# Nanobody recognition of a ureidoimidazoline decarboxylase

The target was 2-oxo-4-hydroxy-4-carboxy-5-ureidoimidazoline decarboxylase.

Target sequence: MADHTLDDLNEADEETFVDALGDVYETSPWVAERVVADRPFDSVEDLHEHMAGAVRDASAEHKLALLRAHPDLGEQTEMTDASEREQASAGLDELSPEQYETFQRLNETYRDRFGFPFIMAVKGASPDEIQAAMEERIDNSEATEFQTALDQVHEIARLRLEERFGE

Starting nanobody, numbered sequentially along the chain: QVQLVESGGGLVQAGGSLRLSCAASGRNFGRLLIGWFRQAPGKEREFVAVVNLFEDTTDYAHSVKGRFTISRDNAKNTVYLQMNSLKPEDTAVYYCAVSTSEDLDSGWDYWGQGTQVTVSS

Predicted structure:
């Protein structure tokens, strides 16, 4: 029943704040835990900037764990409700058999090369656009792709916050 | 499975140079560090140099700083150790290793076979 406004969360106890925002970064409540002391936040954008900063300042080990927490795109794996809605918005739950096999192959190749799943903020994208992005990004260096994947994680978090607090 | 193959070892006179290579292949399980270690006869294996694969940072043992340079070629999945101004005390078997942790003191997950470096006086 608790639709918390940003103002509500600025005034909430820490447990309530973390419970409400702990899934903004995929299965990584530590991000919300690190920014709770930064309250009050002036806007949703301000909140996101602090959360992104906490990730940026984290160790590479924490960042890698965050990347590895994400589900593969276009596969029938268990995922959070948020991830499921996001993939459905891009048509990834309705792939043809040929598209499904292509995504499986690309996901395997990507994971084997980089050690984490392919991550993209897929809102507004089509399966063809997502496939093209996968094919292009597989050729990146490890360092470039690590940063590119983190950039996509931040965009996913931004979109989740916009959805939660409205426009 | 990660496989690490070292090459470039050999015999060299004091003051000389060698370049070691470590080629990594196989599945990436989230490697964060590639490093070089060495073990002289009768001594424990010791840290030499490391590169963090995502932050592009390096670190060196004090005894080799300024003489050794670790570098990498991402296109070939290869890490190099350029060893200049070699001394007899650099004589050792050199090992390449990979870790999924940033902690240099934690266990390293994968190791190569080693390549012998012998520095004559």
């Amino acid at each position: 029943m608790a639709d918390h406004t940003l103002d509500d969360l600025n005034e909430a106890d820490e447990e309530t704040f973390v419970d409400a925002l702990g899934d903004v970064y995929e299965t990584s409540p530590w991000v919300a835990e690190r920014v709770v002391a930064d309250r009050p936040f002036d806007s949703v954008e301000d909140l996101h900037e602090h959360m992104a900063g906490a990730v940026r300042d984290a160790s590479a080990e924490h960042k890698l764990a965050l990347l590895r927490a994400h589900p593969d795109l276009g596969e029938q794996t268990e995922m959070t409700d948020a991830s499921e809605r996001e993939q459905a918005s891009a048509g990834l739950d309705e792939l043809s058999p040929e598209q499904y096999e292509t995504f499986q192959r690309l996901n395997e190749t990507y994971r084997d090369r980089f050690g984490f799943p392919f991550i993209m903020a897929v809102k507004g994208a089509s399966p063809d656009e997502i496939q093209a992005a996968m094919e292009e990004r597989i050729d990146n260096s490890e360092a470039t792709e690590f940063q590119t994947a983190l950039d996509q994680v931040h965009e996913i978090a931004r979109l989740r916050l916009e959805e939660r607090f409205g426009e | 499975q990660v496989q690490l193959v070292e090459s470039g070892g050999g015999l060299v006179q004091a003051g000389g140079s060698l370049r070691l290579s470590c080629a990594a292949s196989g599945r990436n399980f989230g490697r964060l560090l590639i490093g070089w270690f060495r073990q002289a006869p009768g001594k424990e294996r010791e840290f030499v140099a490391v590169v963090n694969l995502f932050e592009d940072t390096t670190d060196y043992a004090h005894s080799v700083k300024g003489r050794f340079t670790i570098s990498r070629d991402n296109a070939k999945n290869t890490v190099y150790l350029q060893m200049n101004s070699l001394k007899p005390e650099d004589t050792a078997v050199y090992y390449c290793a990979v870790s999924t942790s940033e902690d240099l003191d934690s266990g390293w997950d994968y190791w190569g076979q080693g390549t012998q470096v012998t520095v004559s006086s």

Every structure and binding outcome here comes from computation rather than experiment.

## The CDR2 and CDR3 loops

The first candidate, L53->I + F54->H in the binder's CDR2, was predicted to bind more avidly than the starting design. The start had no reliable pose, whereas now I53 lay against target E142 and H54 against target F146. Histidine offers an aromatic face like phenylalanine's but is more polar, which may suit a partly exposed site. Neither mutation could be credited alone, and together they became the incumbent.

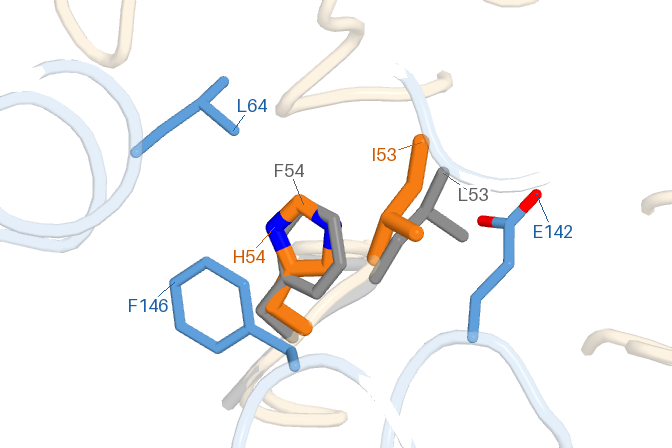
L53->I + F54->H near target L64, E142 and F146, with old side chains gray, new ones orange and target residues blue. In every panel, a dashed line is a polar contact in that particular model; some don't hold up in repeat predictions, and the text doesn't count them.

I53->R + S101->W greatly destabilized the modelled complex. In the incumbent, I53 rested on target E142, while S101 in CDR3 only grazed target E61. Arginine might seem a natural partner for glutamate, but both replacements added considerable bulk, and no credible pose emerged. The pair was discarded.

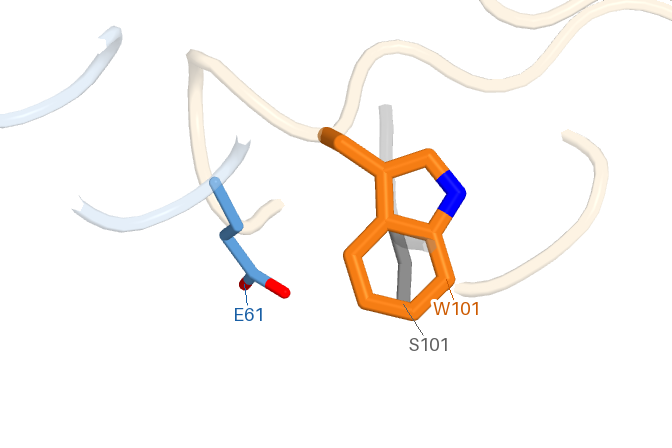
S101->W beside target E61, overlaid on the incumbent's pose.

## CDR1 and its CDR2 neighbors

R31->K, in CDR1, appeared detrimental to predicted binding. R31 had formed a salt bridge with target E142, and the lysine variant could not be docked with confidence. Lysine keeps the charge but has a shorter reach and fewer hydrogen-bond donors, which may have mattered in this particular setting. Arginine stayed.

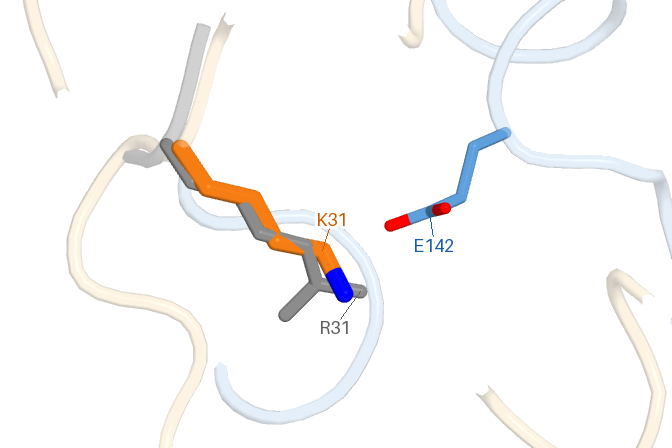
R31->K beside target E142.

N28->D + R31->K + I53->L weakened computed binding. The binder's N28 had hydrogen-bonded to the backbone of target D112, R113 and F114 and nestled against F114 and G115, while R31 and I53 met target E142. Aspartate lacks asparagine's side-chain donor and would bring negative charge near D112. However, the candidate had no dependable pose, and R31->K had already lost ground alone, so the cost of N28->D remained unknown.

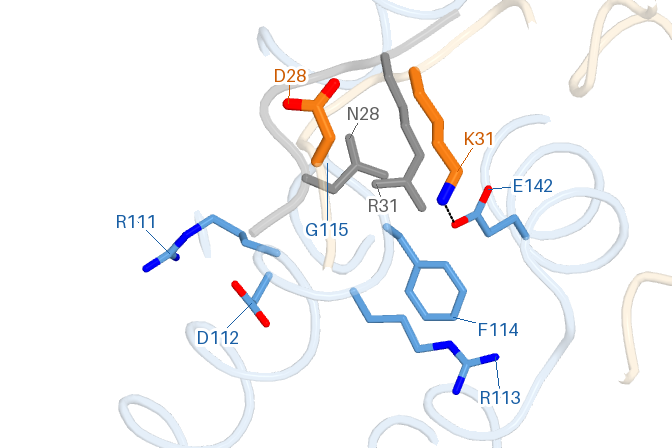
N28->D + R31->K with target R111 through G115 and E142.

For the R31->H variant, predicted affinity fell sharply relative to the incumbent, and no convincing pose remained. Histidine is short and mostly uncharged at neutral pH, so it was probably a poor substitute in the salt bridge to target E142. It fared worse than lysine had, suggesting that charge and reach both counted.

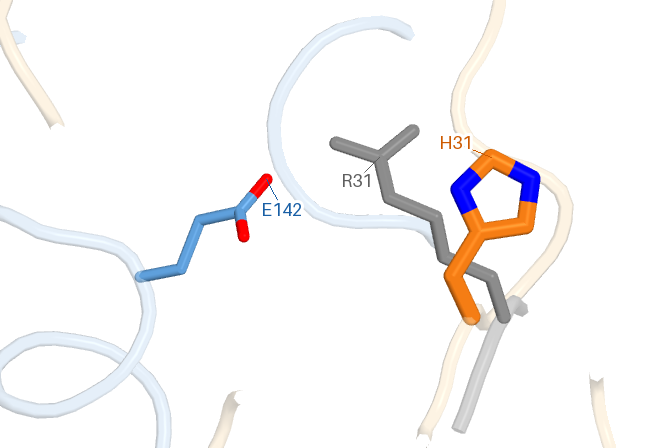
R31->H beside target E142.

The R31->K + I53->F + H54->F form was predicted to grip the target far less tightly. It altered both R31 and I53, which touched target E142, and H54, which touched target F146. Two adjacent phenyl rings may have been hard to accommodate beside an acidic residue, although without a trustworthy pose the cause could not be located. The incumbent stood.

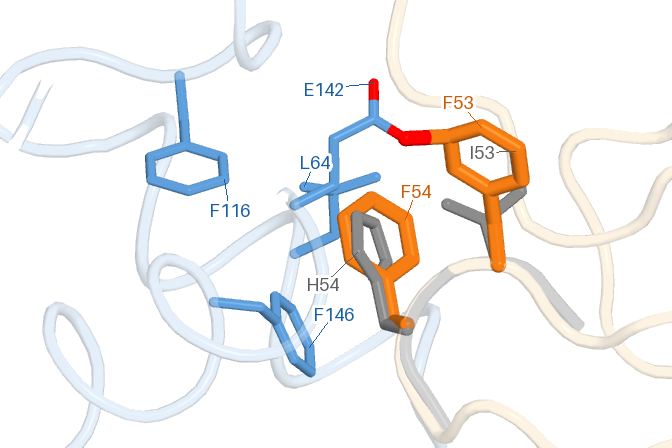
I53->F and H54->F among target L64, F116, E142 and F146.

## The loops facing the A60–L64 helix

The L32->I + E102->D + S106->R variant was likely, by the computation, to bind more avidly than the incumbent. In CDR1, I32 covered target A60, E61 and L64 just as leucine had. In CDR3, D102 kept the hydrogen bond to the backbone of target A60 but no longer packed on S59 or E61, although its negative charge lay close to E61. R106 brushed E61, where serine had made no lasting contact, and may have offset that repulsion. The binder's H54 also gained contact with target L64. All three mutations were carried forward, their separate contributions unresolved.

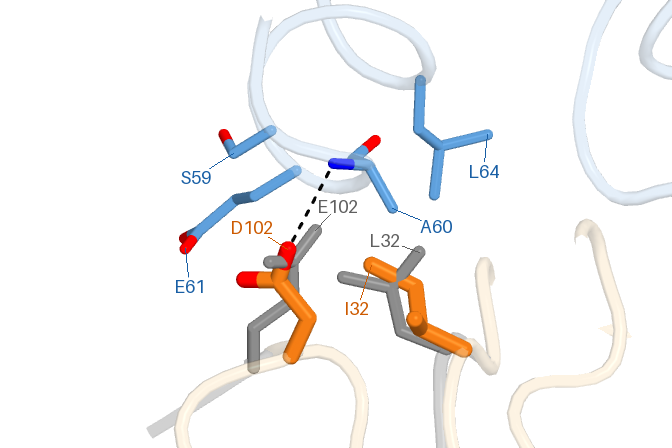
L32->I and E102->D against target S59, A60, E61 and L64.

R27->I + I32->P + S101->N severely destabilized the predicted complex, leaving no reliable pose. R27, in CDR1, had made a salt bridge with target D112, which isoleucine cannot form. Proline could have bent the loop and reduced I32's coverage of target A60, E61 and L64, while S101 had only skimmed E61. The set was dropped.

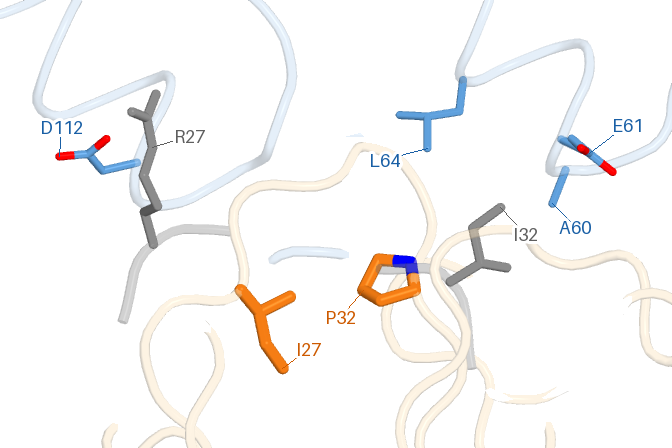
R27->I and I32->P near target A60, E61, L64 and D112, overlaid on the incumbent's pose.

## In and around CDR1 and CDR2

G30->L + R31->I + I53->W appeared highly detrimental to predicted binding. G30, in CDR1, had lightly touched target L64, R68 and G115, and I53 now only grazed target E142 and A143. Large side chains may have crowded these sites, and I31 could not replace arginine's salt bridge to E142. No credible pose was found.

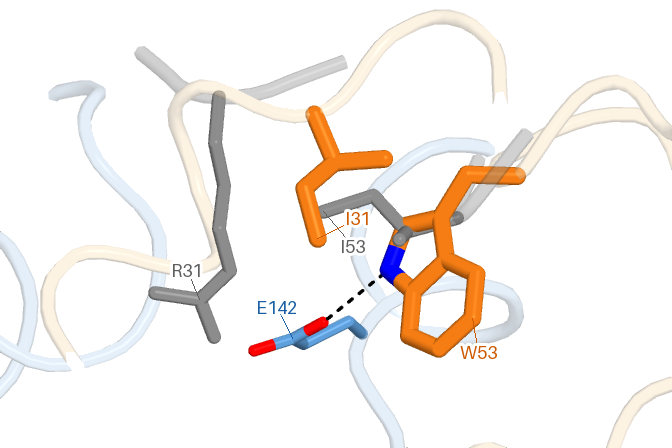
R31->I and I53->W beside target E142.

I34->M, at the end of CDR1, greatly weakened computed binding. I34 had no persistent contact with the target, so contacts did not explain why the variant lacked a dependable pose. This position usually points into a nanobody's core, where the branched isoleucine may have supported the loop. It was retained.

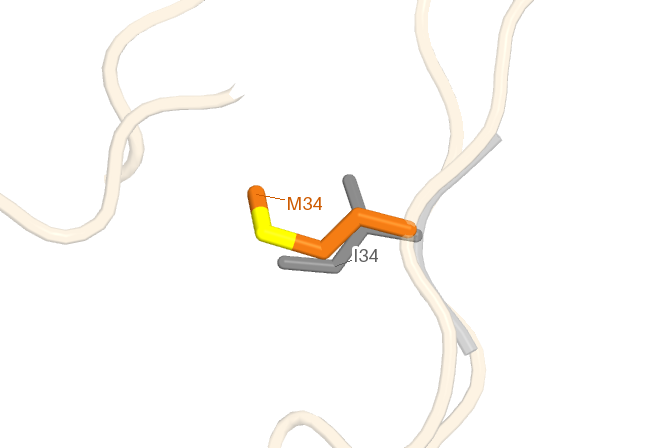
I34->M overlaid on the incumbent's pose, with no target residue near enough to draw.

For the R31->K + I32->L + E55->D variant, predicted affinity rose, making it the new incumbent. K31 preserved the salt bridge to target E142, and L32 covered the same A60, E61 and L64 patch as isoleucine. In CDR2, D55 just reached target A143, whereas E55 had made no steady contact. The binder's I53 settled back onto E142, and H54 traded target L64 for A60. Since R31->K alone had been unfavorable earlier, its acceptability apparently depended on the surrounding residues.

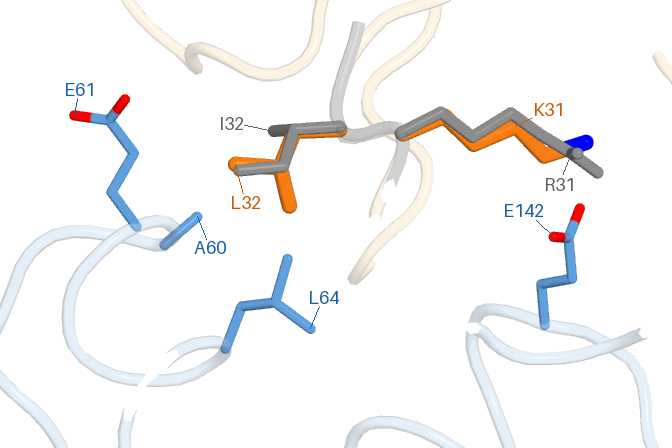
R31->K and I32->L with target A60, E61, L64 and E142.

The G30->N + I53->V + H54->D form gripped the target far less tightly in the prediction and had no convincing pose. Valine shortened the side chain resting on target E142, and aspartate put a charge where H54 had met the nonpolar target residues A60 and F146. Asparagine also added bulk where G30 had skimmed the surface. Any of these could have contributed, and none was kept.

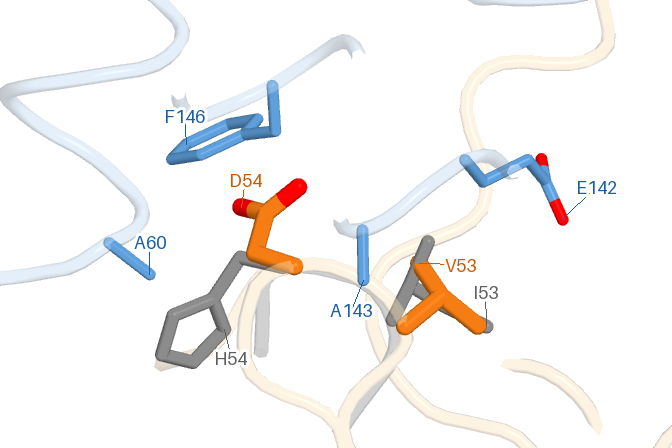
I53->V and H54->D near target A60, E142, A143 and F146, overlaid on the incumbent's pose.

The N52->R variant, altered in CDR2, was expected to bind more avidly than the incumbent, and replaced it. Neither asparagine nor arginine touched the target consistently, so direct contacts did not account for the gain. Arginine may have adjusted the loop's shape or improved long-range attraction to the acidic target.

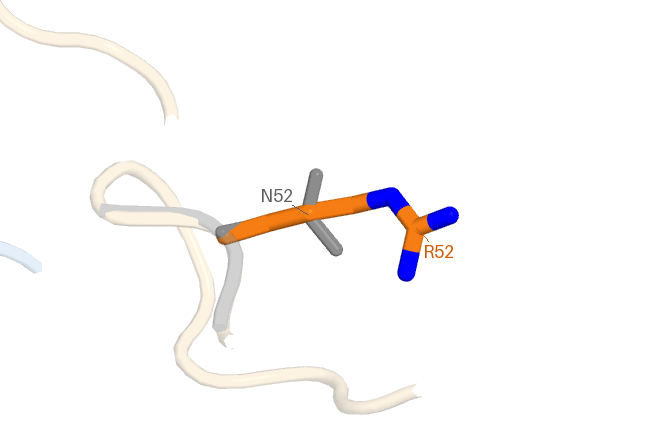
N52->R, with no target residue near enough to draw.

## CDR3 and the neighboring loops

G30->E + S101->A + R106->H strongly destabilized the modelled complex, which lost its defined pose. In the current incumbent, S101 hydrogen-bonded to target E61 and R106 formed a salt bridge with it. Alanine removed the hydroxyl and histidine most of the charge, probably depriving E61 of both partners. Glutamate also introduced a long side chain where G30 lay near target L64, R68 and G115.

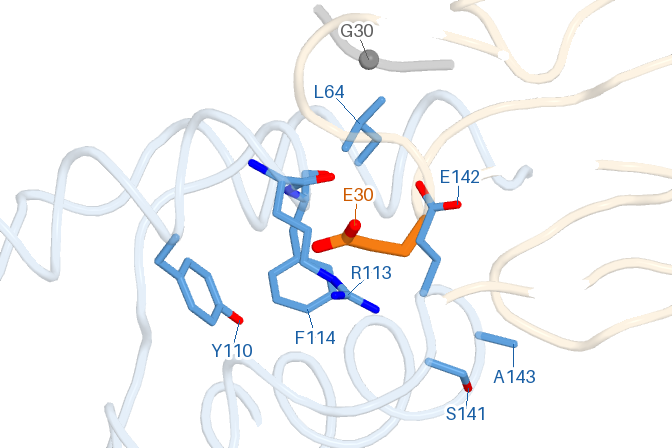
G30->E near target L64, R113, F114 and E142, overlaid on the incumbent's pose.

I53->G + T100->S + R106->T appeared very damaging to predicted binding. Glycine removed the side chain packed against target E142, and threonine could not reproduce R106's salt bridge to target E61. T100, in CDR3, had only grazed E61, making its replacement the mildest on chemical grounds. No reliable pose was available to test that reading, and the incumbent remained.

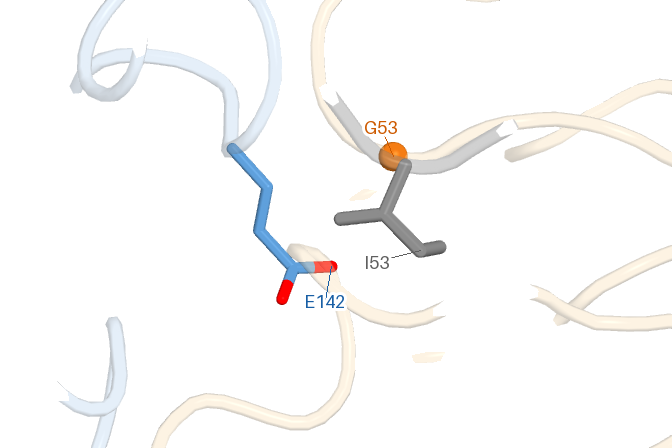
I53->G beside target E142, overlaid on the incumbent's pose.

D102->I markedly weakened computed binding, although the candidate still docked. D102 had packed on target A60 and hydrogen-bonded to its backbone. I102 instead packed on target E61 and made a backbone hydrogen bond to it, while the binder's R106 lost its salt bridge to E61. Removing an apparent charge repulsion thus brought no net benefit, perhaps because aspartate both anchored CDR3 and helped position R106.

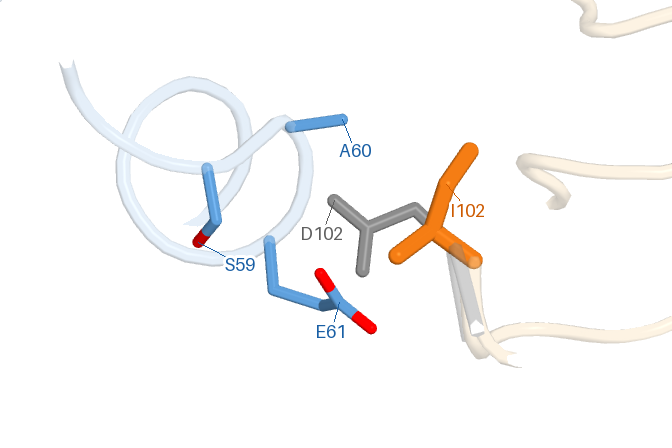
D102->I against target S59, A60 and E61.

For the N28->S + G30->I + D102->E variant, predicted affinity fell steeply. N28 had hydrogen-bonded to the backbone of target D112, R113 and F114, and to E142, whereas S28 merely brushed target R68, R111 and D112. I30 packed on target L64 and R68, the binder's N74 gained a backbone hydrogen bond to target R113, and E102 kept the bond to target A60. However, the binder's D56 left target A143, and R106 lost its salt bridge to target E61. The new contacts apparently did not repay these losses.

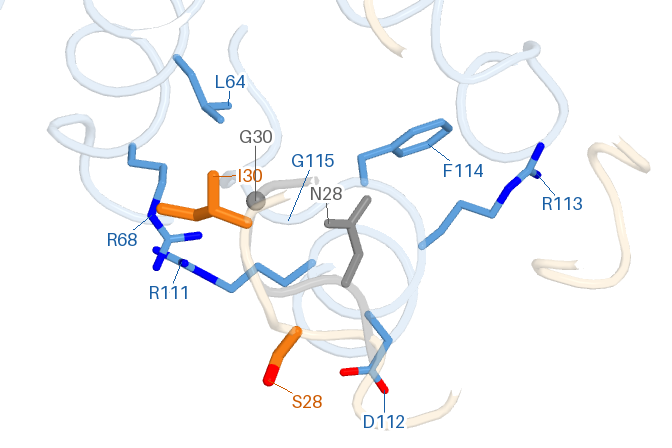
N28->S and G30->I near target L64, R68 and R111 through G115.

The G30->H + D102->Y form was computed to grip the target much less tightly. It placed one ring where G30 had lightly touched target L64, R68 and G115, and another where D102 had hydrogen-bonded to target A60. Crowding at either site was plausible, but no credible pose emerged to confirm it. Both mutations were rejected.

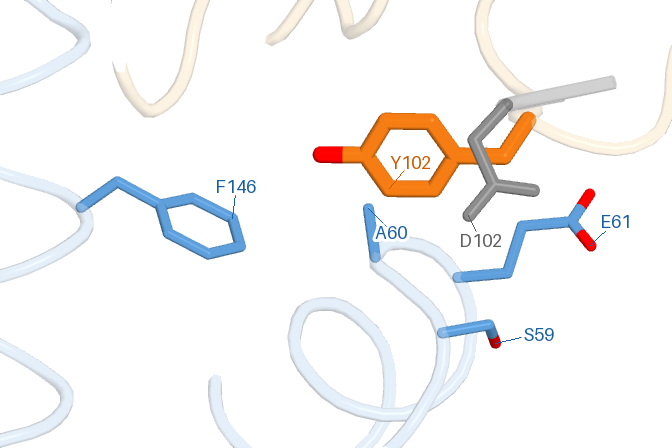
D102->Y near target S59, A60, E61 and F146, overlaid on the incumbent's pose.

## The complete interface

The best design was the incumbent established by N52->R. It was predicted to bind far better than the start, with moderate confidence in its interface.

Final sequence: QVQLVESGGGLVQAGGSLRLSCAASGRNFGKLLIGWFRQAPGKEREFVAVVRIHDDTTDYAHSVKGRFTISRDNAKNTVYLQMNSLKPEDTAVYYCAVSTSDDLDRGWDYWGQGTQVTVSS

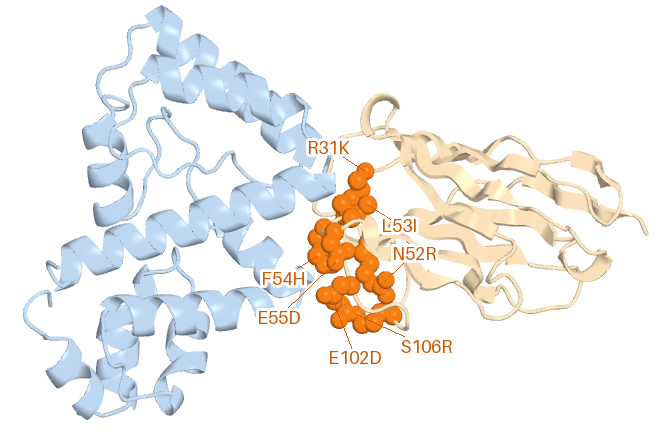
The final complex, with the target pale blue, the binder pale orange and side chains differing from the start as orange spheres.

The predictions favored positive and hydrogen-bonding partners for the target's two central glutamates. Target E142 took salt bridges from the binder's K31 and framework R72, while target E61 engaged S101 and R106. Position 31 accepted arginine or, in the right surroundings, lysine. The binder's N28 bonded to the target's D112–F114 backbone, with R27 resting on D112, and D102 held the backbone of target A60.

For packing, the models favored leucine or isoleucine at binder position 32 over target A60, E61 and L64, isoleucine at 53 against E142, and histidine at 54 against A60 and F146. The binder's D56 and N74 added contacts with target A143 and S141. Away from the target, arginine was preferred at 52 and isoleucine at 34.

The clearest substitutions to avoid, each tested alone, were histidine at 31, methionine at 34 and isoleucine at 102. The predictions also disfavored every candidate that replaced G30, N28, S101 or R106, though always alongside other mutations, so those cautions were less certain.